Researcher: The starting design is a 73-residue minibinder against the methylated-DNA--[protein]-cysteine S-methyltransferase of Lactobacillus acetotolerans.

Target: MGKEGCAKLSLRTFYPDSALIWNPQVLVPYIQELKEYFAGTRKNFTLPIEINKVCSPFQQQVLEKVAQIPYGKTVSYGKITAAINNPGAIRAVAHAVALNPVLFFIPCHRVILNNGKVGKYRLGTKVKARLINLEKSYSHDNS

Starting binder: RSELARMMERMKERFDDPRLTVVADLVAVAEEYGFRDAIEIFMLALEEIKEESDDEEMREAIEQLLRYIRENQ

The predicted pose of the binder on its target:
């Protein structure tokens, strides 16, 4: 349920022939959590996300590691690659991150380049930087 | 439906751009459910799409949309 609702918000651009009907009642809890996230009052999403029908096993492995990145923190593509124990796969990891079907709920905006630069993002580099800064501004740990 | 949501739907149908389609859906949801903070963020996506586009009609349409949003906030 949650995967399908959130996936519809993201998936309309990747899977345009998906005949899933938008149902506001299904989306309401996920939309409420997104509203809280953008207002800075929600740091962790609590609703279920299932991606197995739209993501390969490799992409799922990558996105599971991405989902573990804490609010207000960032991790390099290199660290994600190491965490899946596949050191030659950094380009495949970057591709899997770029195709994240559930923006915000799986926080691919928290994955940055190995040199510390923000990098590309589905909604553009400016949005990615703004999301990173939004989370930083609402974090109590400034060290 | 709001005028902003209608403008985004027309833009989505007029231009075949996948990122614009995602942003249009996000703006529509944000406006319907009152995500004012998110709309400002999604305006950054529209600015970047505009700056990267070689399609002058799309650039002009996005600029008109951004002006509308700024004037009606």
């Amino acid at each position: 349920m949650g995967k399908e609702g959130c996936a519809k918000l993201s998936l309309r651009t990747f899977y345009p022939d998906s005949a899933l009907i938008w149902n506001p009642q299904v989306l309401v809890p996920y939309i409420q959590e997104l509203k809280e996230y953008f207002a800075g009052t929600r740091k962790n999403f609590t609703l279920p996300i299932e991606i197995n029908k739209v993501c390969s096993p490799f992409q799922q492995q990558v996105l599971e590691k991405v989902a573990q990145i804490p609010y207000g923190k960032t991790v390099s593509y290199g660290k994600i690659t190491a965490a899946i124990n596949n050191p030659g796969a950094i380009r495949a990891v970057a591709h899997a991150v770029a195709l994240n079907p559930v923006l915000f709920f799986i926080p691919c905006h928290r994955v940055i380049l190995n040199n510390g630069k923000v990098g590309k993002y589905r909604l553009g580099t400016k949005v990615k930087a703004r999301l990173i800064n939004l989370e930083k501004s609402y974090s109590h740990d400034n060290s | 439906r709001s005028e902003l949501a209608r403008m985004m739907e027309r833009m989505k149908e007029r231009f075949d751009d996948p990122r614009l389609t995602v942003v249009a859906d996000l703006v529509a949801v944000a406006e319907e459910y009152g995500f004012r903070d998110a709309i400002e963020i999604f305006m950054l996506a529209l600015e970047e799409i505009k700056e990267e586009s070689d399609d002058e009609e799309m650039r002009e349409a996005i600029e008109q949309l951004l002006r509308y949003i700024r004037e009606n906030q």

How does it sit?

Modeller: Binder helices 2 and 3 and the loop between them cover a largely hydrophobic patch, including target I31, L34, F38, F104 and L123. At one edge, binder E48 hydrogen-bonds to the backbone of target T125 and K126, and binder E51 forms a salt bridge with K126. All structures and binding changes here are computed, not measured.

Researcher: What does the swap K12N do in binder helix 1?

Modeller: Predicted binding is weaker. The lysine has no stable target contact and the asparagine only grazes target R12, so the contacts offer little explanation.

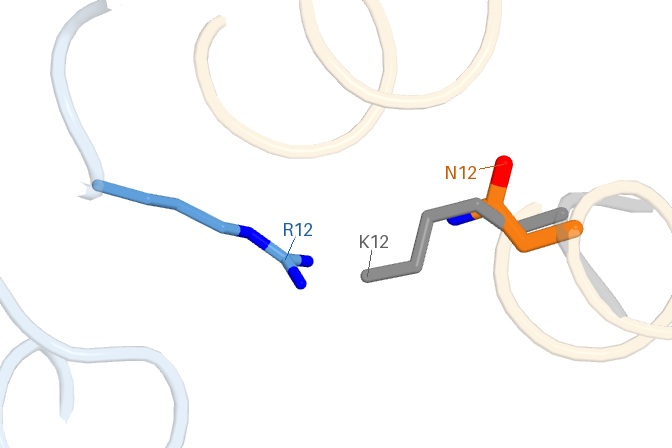
K12N near target R12, with the old side chain gray, the new one orange and target residues blue. Each close-up shows one of several predicted models, with close polar atoms joined by dashes; the text goes by what most predictions agree on, which may be fewer bonds.

Researcher: And E60R, in helix 4?

Modeller: Computed binding goes up, and E60R enters the parent sequence, the best design so far. Neither side chain holds a target contact. The charge reversal might act indirectly, but the interface shows no cause.

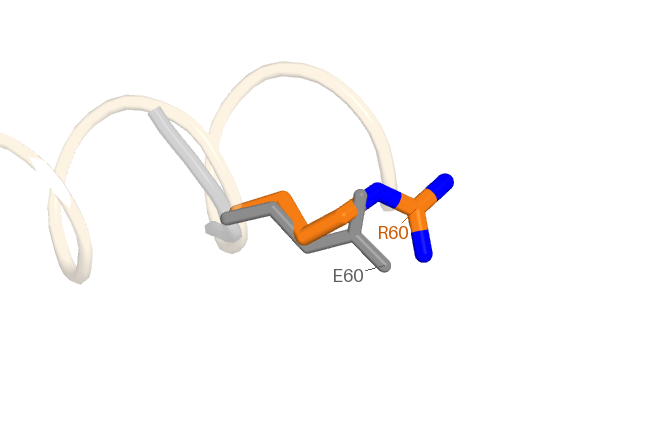
E60R, with no target residue close enough to draw.

Researcher: How does I41L fare in helix 3?

Modeller: It is predicted to destabilize the complex. Leucine meets the same target residues, F38, V127 and R130, but the pose shifts. Binder E48 gains contact with target T125, while binder F42 loses target F38 and F104. Isoleucine's branching may help seat the helix, so it stays.

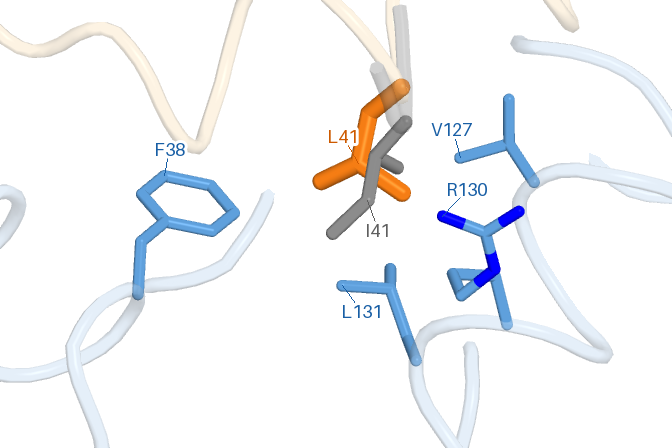
I41L beside target F38, V127, R130 and L131.

Researcher: What about E40G/E48Q, in the same helix?

Modeller: The pair is far less likely to bind, by the model, and has no reliable placement. Binder E40 has no steady target contact, whereas E48 accepts hydrogen bonds from the target backbone. A neutral amide could weaken those bonds and glycine could loosen the helix; this trial cannot separate the two.

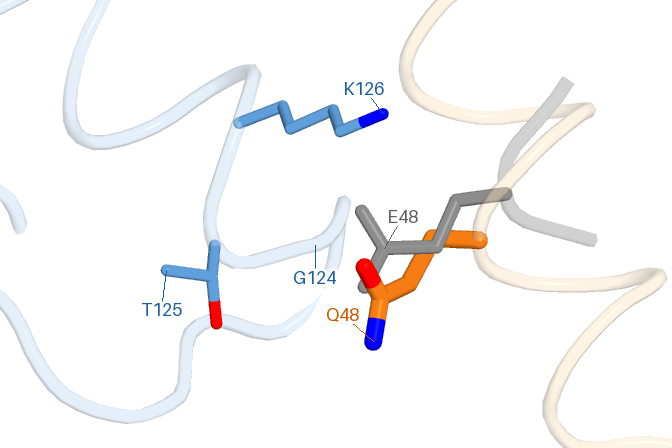
E48Q with target G124, T125 and K126.

Researcher: What happens with F35Q, in the binder's loop?

Modeller: It is predicted to be severely damaging, leaving the pose uncertain. The phenylalanine lies against target I31, L34, K35 and F38. A polar amide probably suits that greasy surface poorly.

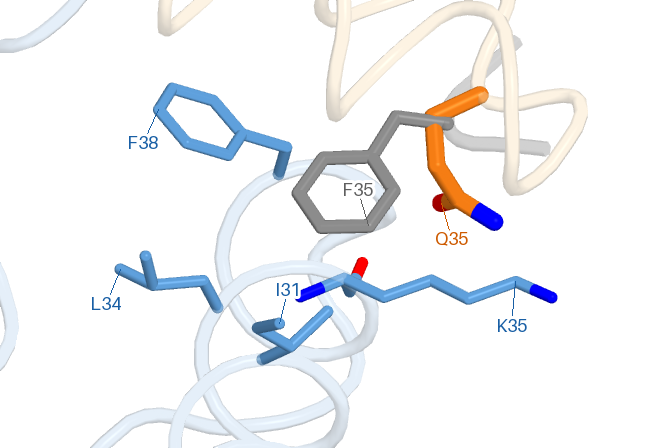
F35Q laid onto the earlier pose, with target I31, L34, K35 and F38.

Researcher: And F35S/E51Q?

Modeller: Computed binding goes down. Serine only brushes target F38, and glutamine loses the salt bridge to target K126. The binder shifts: its R19 reaches target R122 and L123 and its V22 reaches F104, while its L26 and Y33 lose contacts. Either swap could be responsible, and neither is kept.

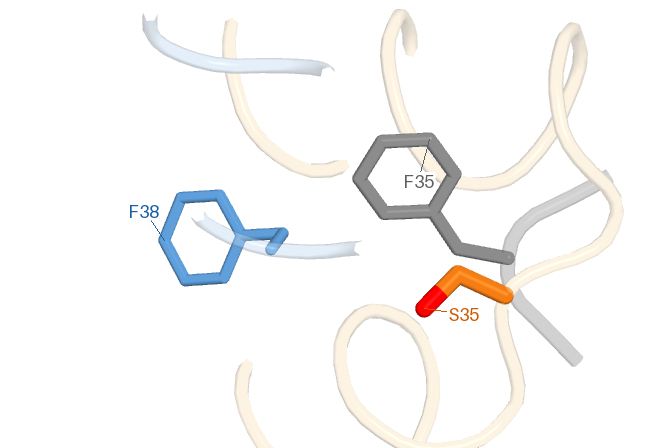
F35S near target F38, with the old binder laid onto the new pose.

Researcher: What comes of V22E/V29R in helix 2?

Modeller: Predicted binding is stronger, and both join the parent sequence. Binder V22 only skims target S10 and L123, whereas E22 rests against R122 and L123 and forms a salt bridge with R122. Binder position 29 gives up target I31 and brings a positive charge near target R12. Elsewhere, binder D37 gains target F38, while binder L26 and A45 lose target F104 and L123, respectively. The salt bridge is a plausible benefit, though neither swap is tested alone.

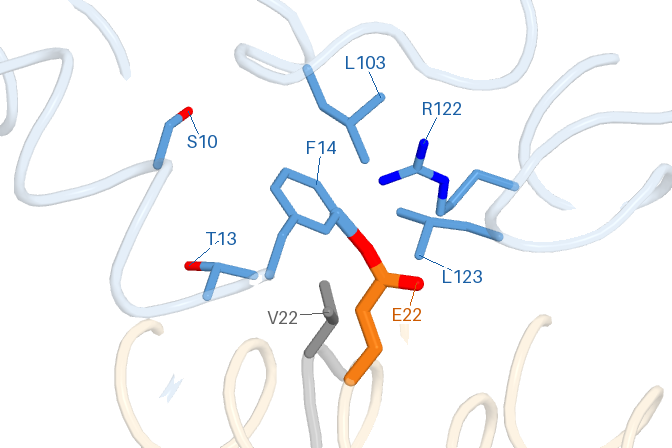
V22E among target S10, T13, F14, L103, R122 and L123.

Researcher: Back in helix 3, what does E47D/E48I do?

Modeller: It is predicted to destabilize the complex greatly, and no dependable pose emerges. Binder E47 has just a glancing contact with target K126. Isoleucine at 48 cannot reproduce glutamate's hydrogen bonds to the target backbone, a likely cost, although aspartate may also weaken the helix.

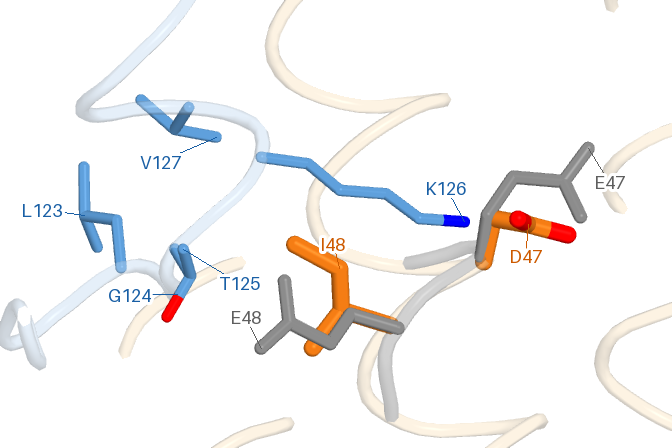
E47D/E48I laid onto the earlier pose, beside target L123 through V127.

Researcher: How does R29N/L44E compare with the parent sequence?

Modeller: It is less likely to bind, by the model. Asparagine removes the like charge near target R12 but makes no lasting contact. In helix 3, binder L44 leans on target K126 and R130, and glutamate trades that packing for a salt bridge with R130. Both changes sound electrostatically helpful, yet the pair is dropped.

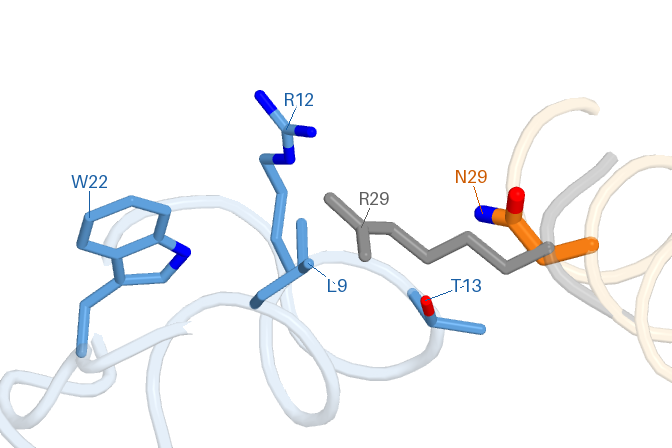
R29N near target L9, R12, T13 and W22.

Researcher: And R29K/L44E?

Modeller: Again, predicted binding is weaker. Binder K29 lightly touches target L11, while E44 both contacts and ion-pairs with target R130 but lacks leucine's contact with K126. The shared L44E suggests that covering the hydrocarbon stems of these basic residues matters more than pairing with a charge. However, both trials also remove binder R29.

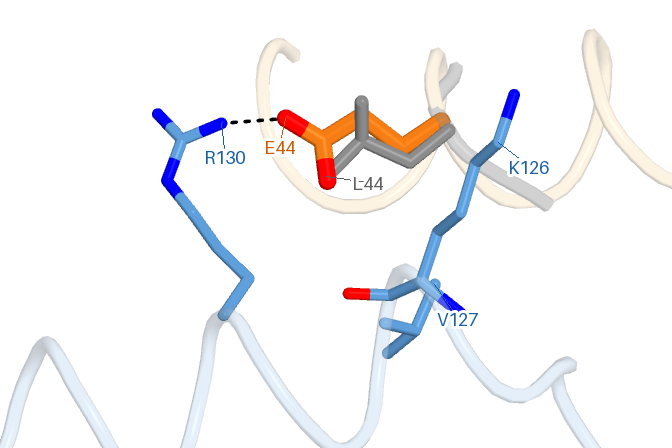
L44E beside target K126, V127 and R130.

Researcher: What about F35M in the loop?

Modeller: That swap is predicted to be advantageous and is carried forward. In the parent sequence, phenylalanine touches target I31, L34 and K35. Methionine keeps L34 and K35, leaves I31 and reaches F14 and F38, while binder E48 adds packing against target K126. A flexible nonpolar chain may fit more easily among the target's rings.

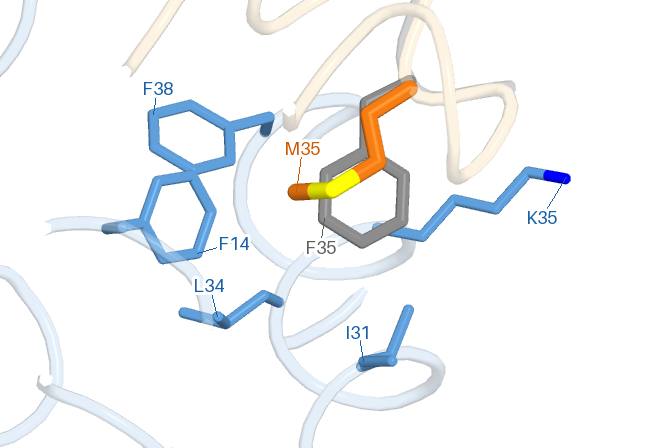
F35M with target F14, I31, L34, K35 and F38.

Researcher: What does D37Q/A38V do in helix 3?

Modeller: Computed binding drops sharply. Binder D37 sits against target F38 and A39, which glutamine hardly reaches. Valine, like alanine, contacts target F38, but binder F42 loses that ring and binder I41 loses target L131. A backbone hydrogen bond appears between binder Y33 and target K35. Extra bulk may disturb the packing around target F38, though neither swap is isolated.

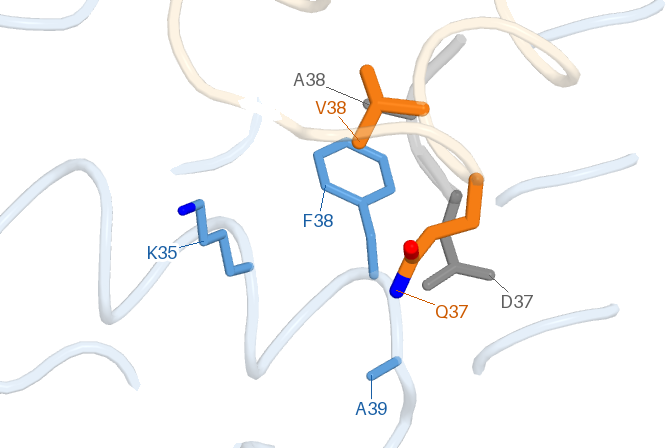
D37Q/A38V next to target K35, F38 and A39.

Researcher: And E48L alone?

Modeller: Predicted binding is much weaker, with no trustworthy pose. Glutamate nestles against target G124, T125 and K126, hydrogen-bonding to the backbone of the latter two. Leucine offers those backbone NH groups no partner. This single swap shows that position 48 matters in the model, consistent with the paired swaps there.

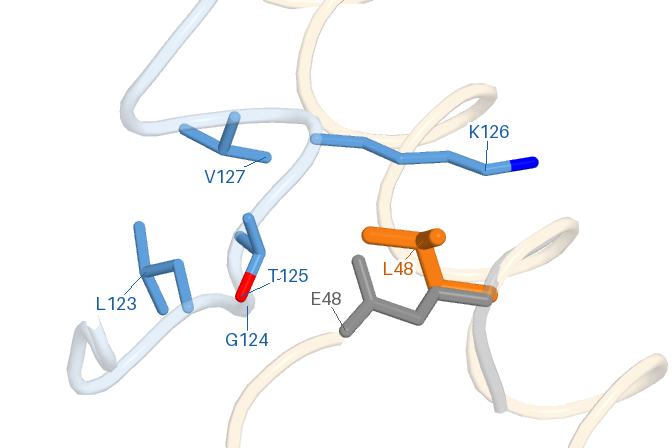
E48L laid onto the earlier pose, beside target L123 through V127.

Researcher: What about D37S alone?

Modeller: It is predicted to be tolerated, with little change, so the parent sequence keeps aspartate. Serine retains contact with target F38 and loses A39. Neither that A39 contact nor the negative charge seems essential.

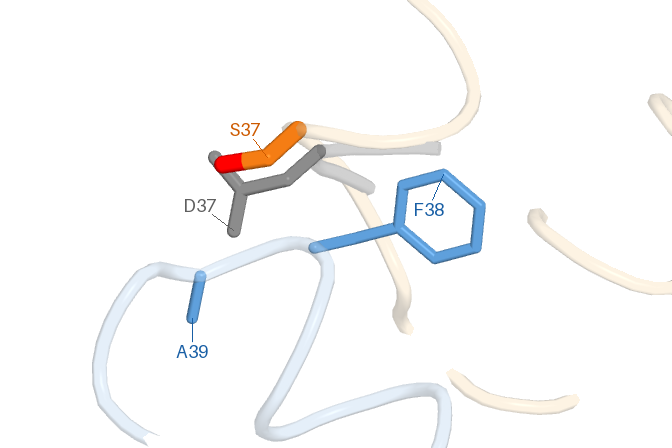
D37S beside target F38 and A39.

Researcher: How does M35Y fare?

Modeller: The design becomes much less likely to bind, by the model. Tyrosine contacts target I31, L34 and K35 and hydrogen-bonds to the I31 backbone, but loses methionine's contacts with F14 and F38. Binder R29 gains target W22, and binder E48 loses its packing against target K126. Since phenylalanine is accommodated here, the hydroxyl may be the problem, despite its hydrogen bond.

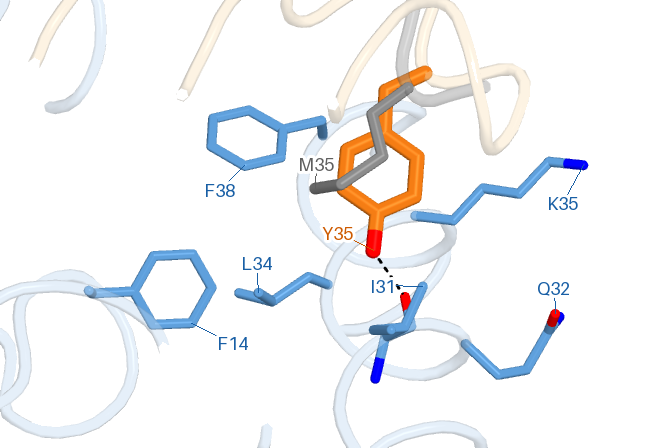
M35Y among target F14, I31, Q32, L34, K35 and F38.

Researcher: And M35V?

Modeller: Computed binding is about level, and methionine stays. Valine keeps only target K35, losing F14, L34 and F38, so the contacts do not explain the tie. Across these trials, nonpolar character seems to count for more at this position than reach.

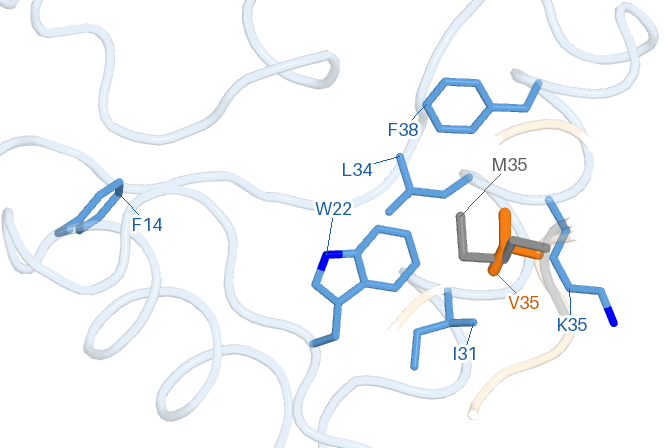
M35V among target F14, W22, I31, L34, K35 and F38.

Researcher: Which design is best overall?

Modeller: The one carrying V22E/V29R/F35M/E60R. Its predicted binding is far stronger than the starting design's, and its interface is modelled with confidence.

Final binder: RSELARMMERMKERFDDPRLTEVADLVARAEEYGMRDAIEIFMLALEEIKEESDDEEMRRAIEQLLRYIRENQ

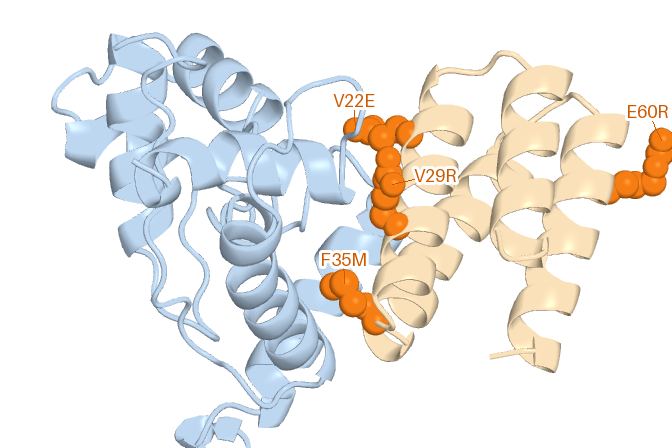
The final complex, with the target pale blue, the binder pale orange and the side chains that differ from the start as orange spheres.

Researcher: What does this target want from a binder?

Modeller: The predictions favor a hydrophobic center with charged residues at its edges. Binder L26, M35, A38, I41 and F42 together cover target F14, L34, F38, F104, L123 and V127. They favor methionine or valine at binder position 35, and isoleucine over leucine at 41. At the edges, they favor glutamate at 48 for the backbone of target T125 and K126. Evidence from paired swaps also supports E22 facing target R122, L44 against K126 and R130, and, more tentatively, E51 near K126. Position 37 accepts aspartate or serine, and arginine at 60 is favored for unclear reasons.

The predictions argue against glutamine or tyrosine at 35, a hydrophobic replacement at 48, and enlarging 37 and 38 together. They also discourage giving up nonpolar packing merely to gain a salt bridge or hydrogen bond.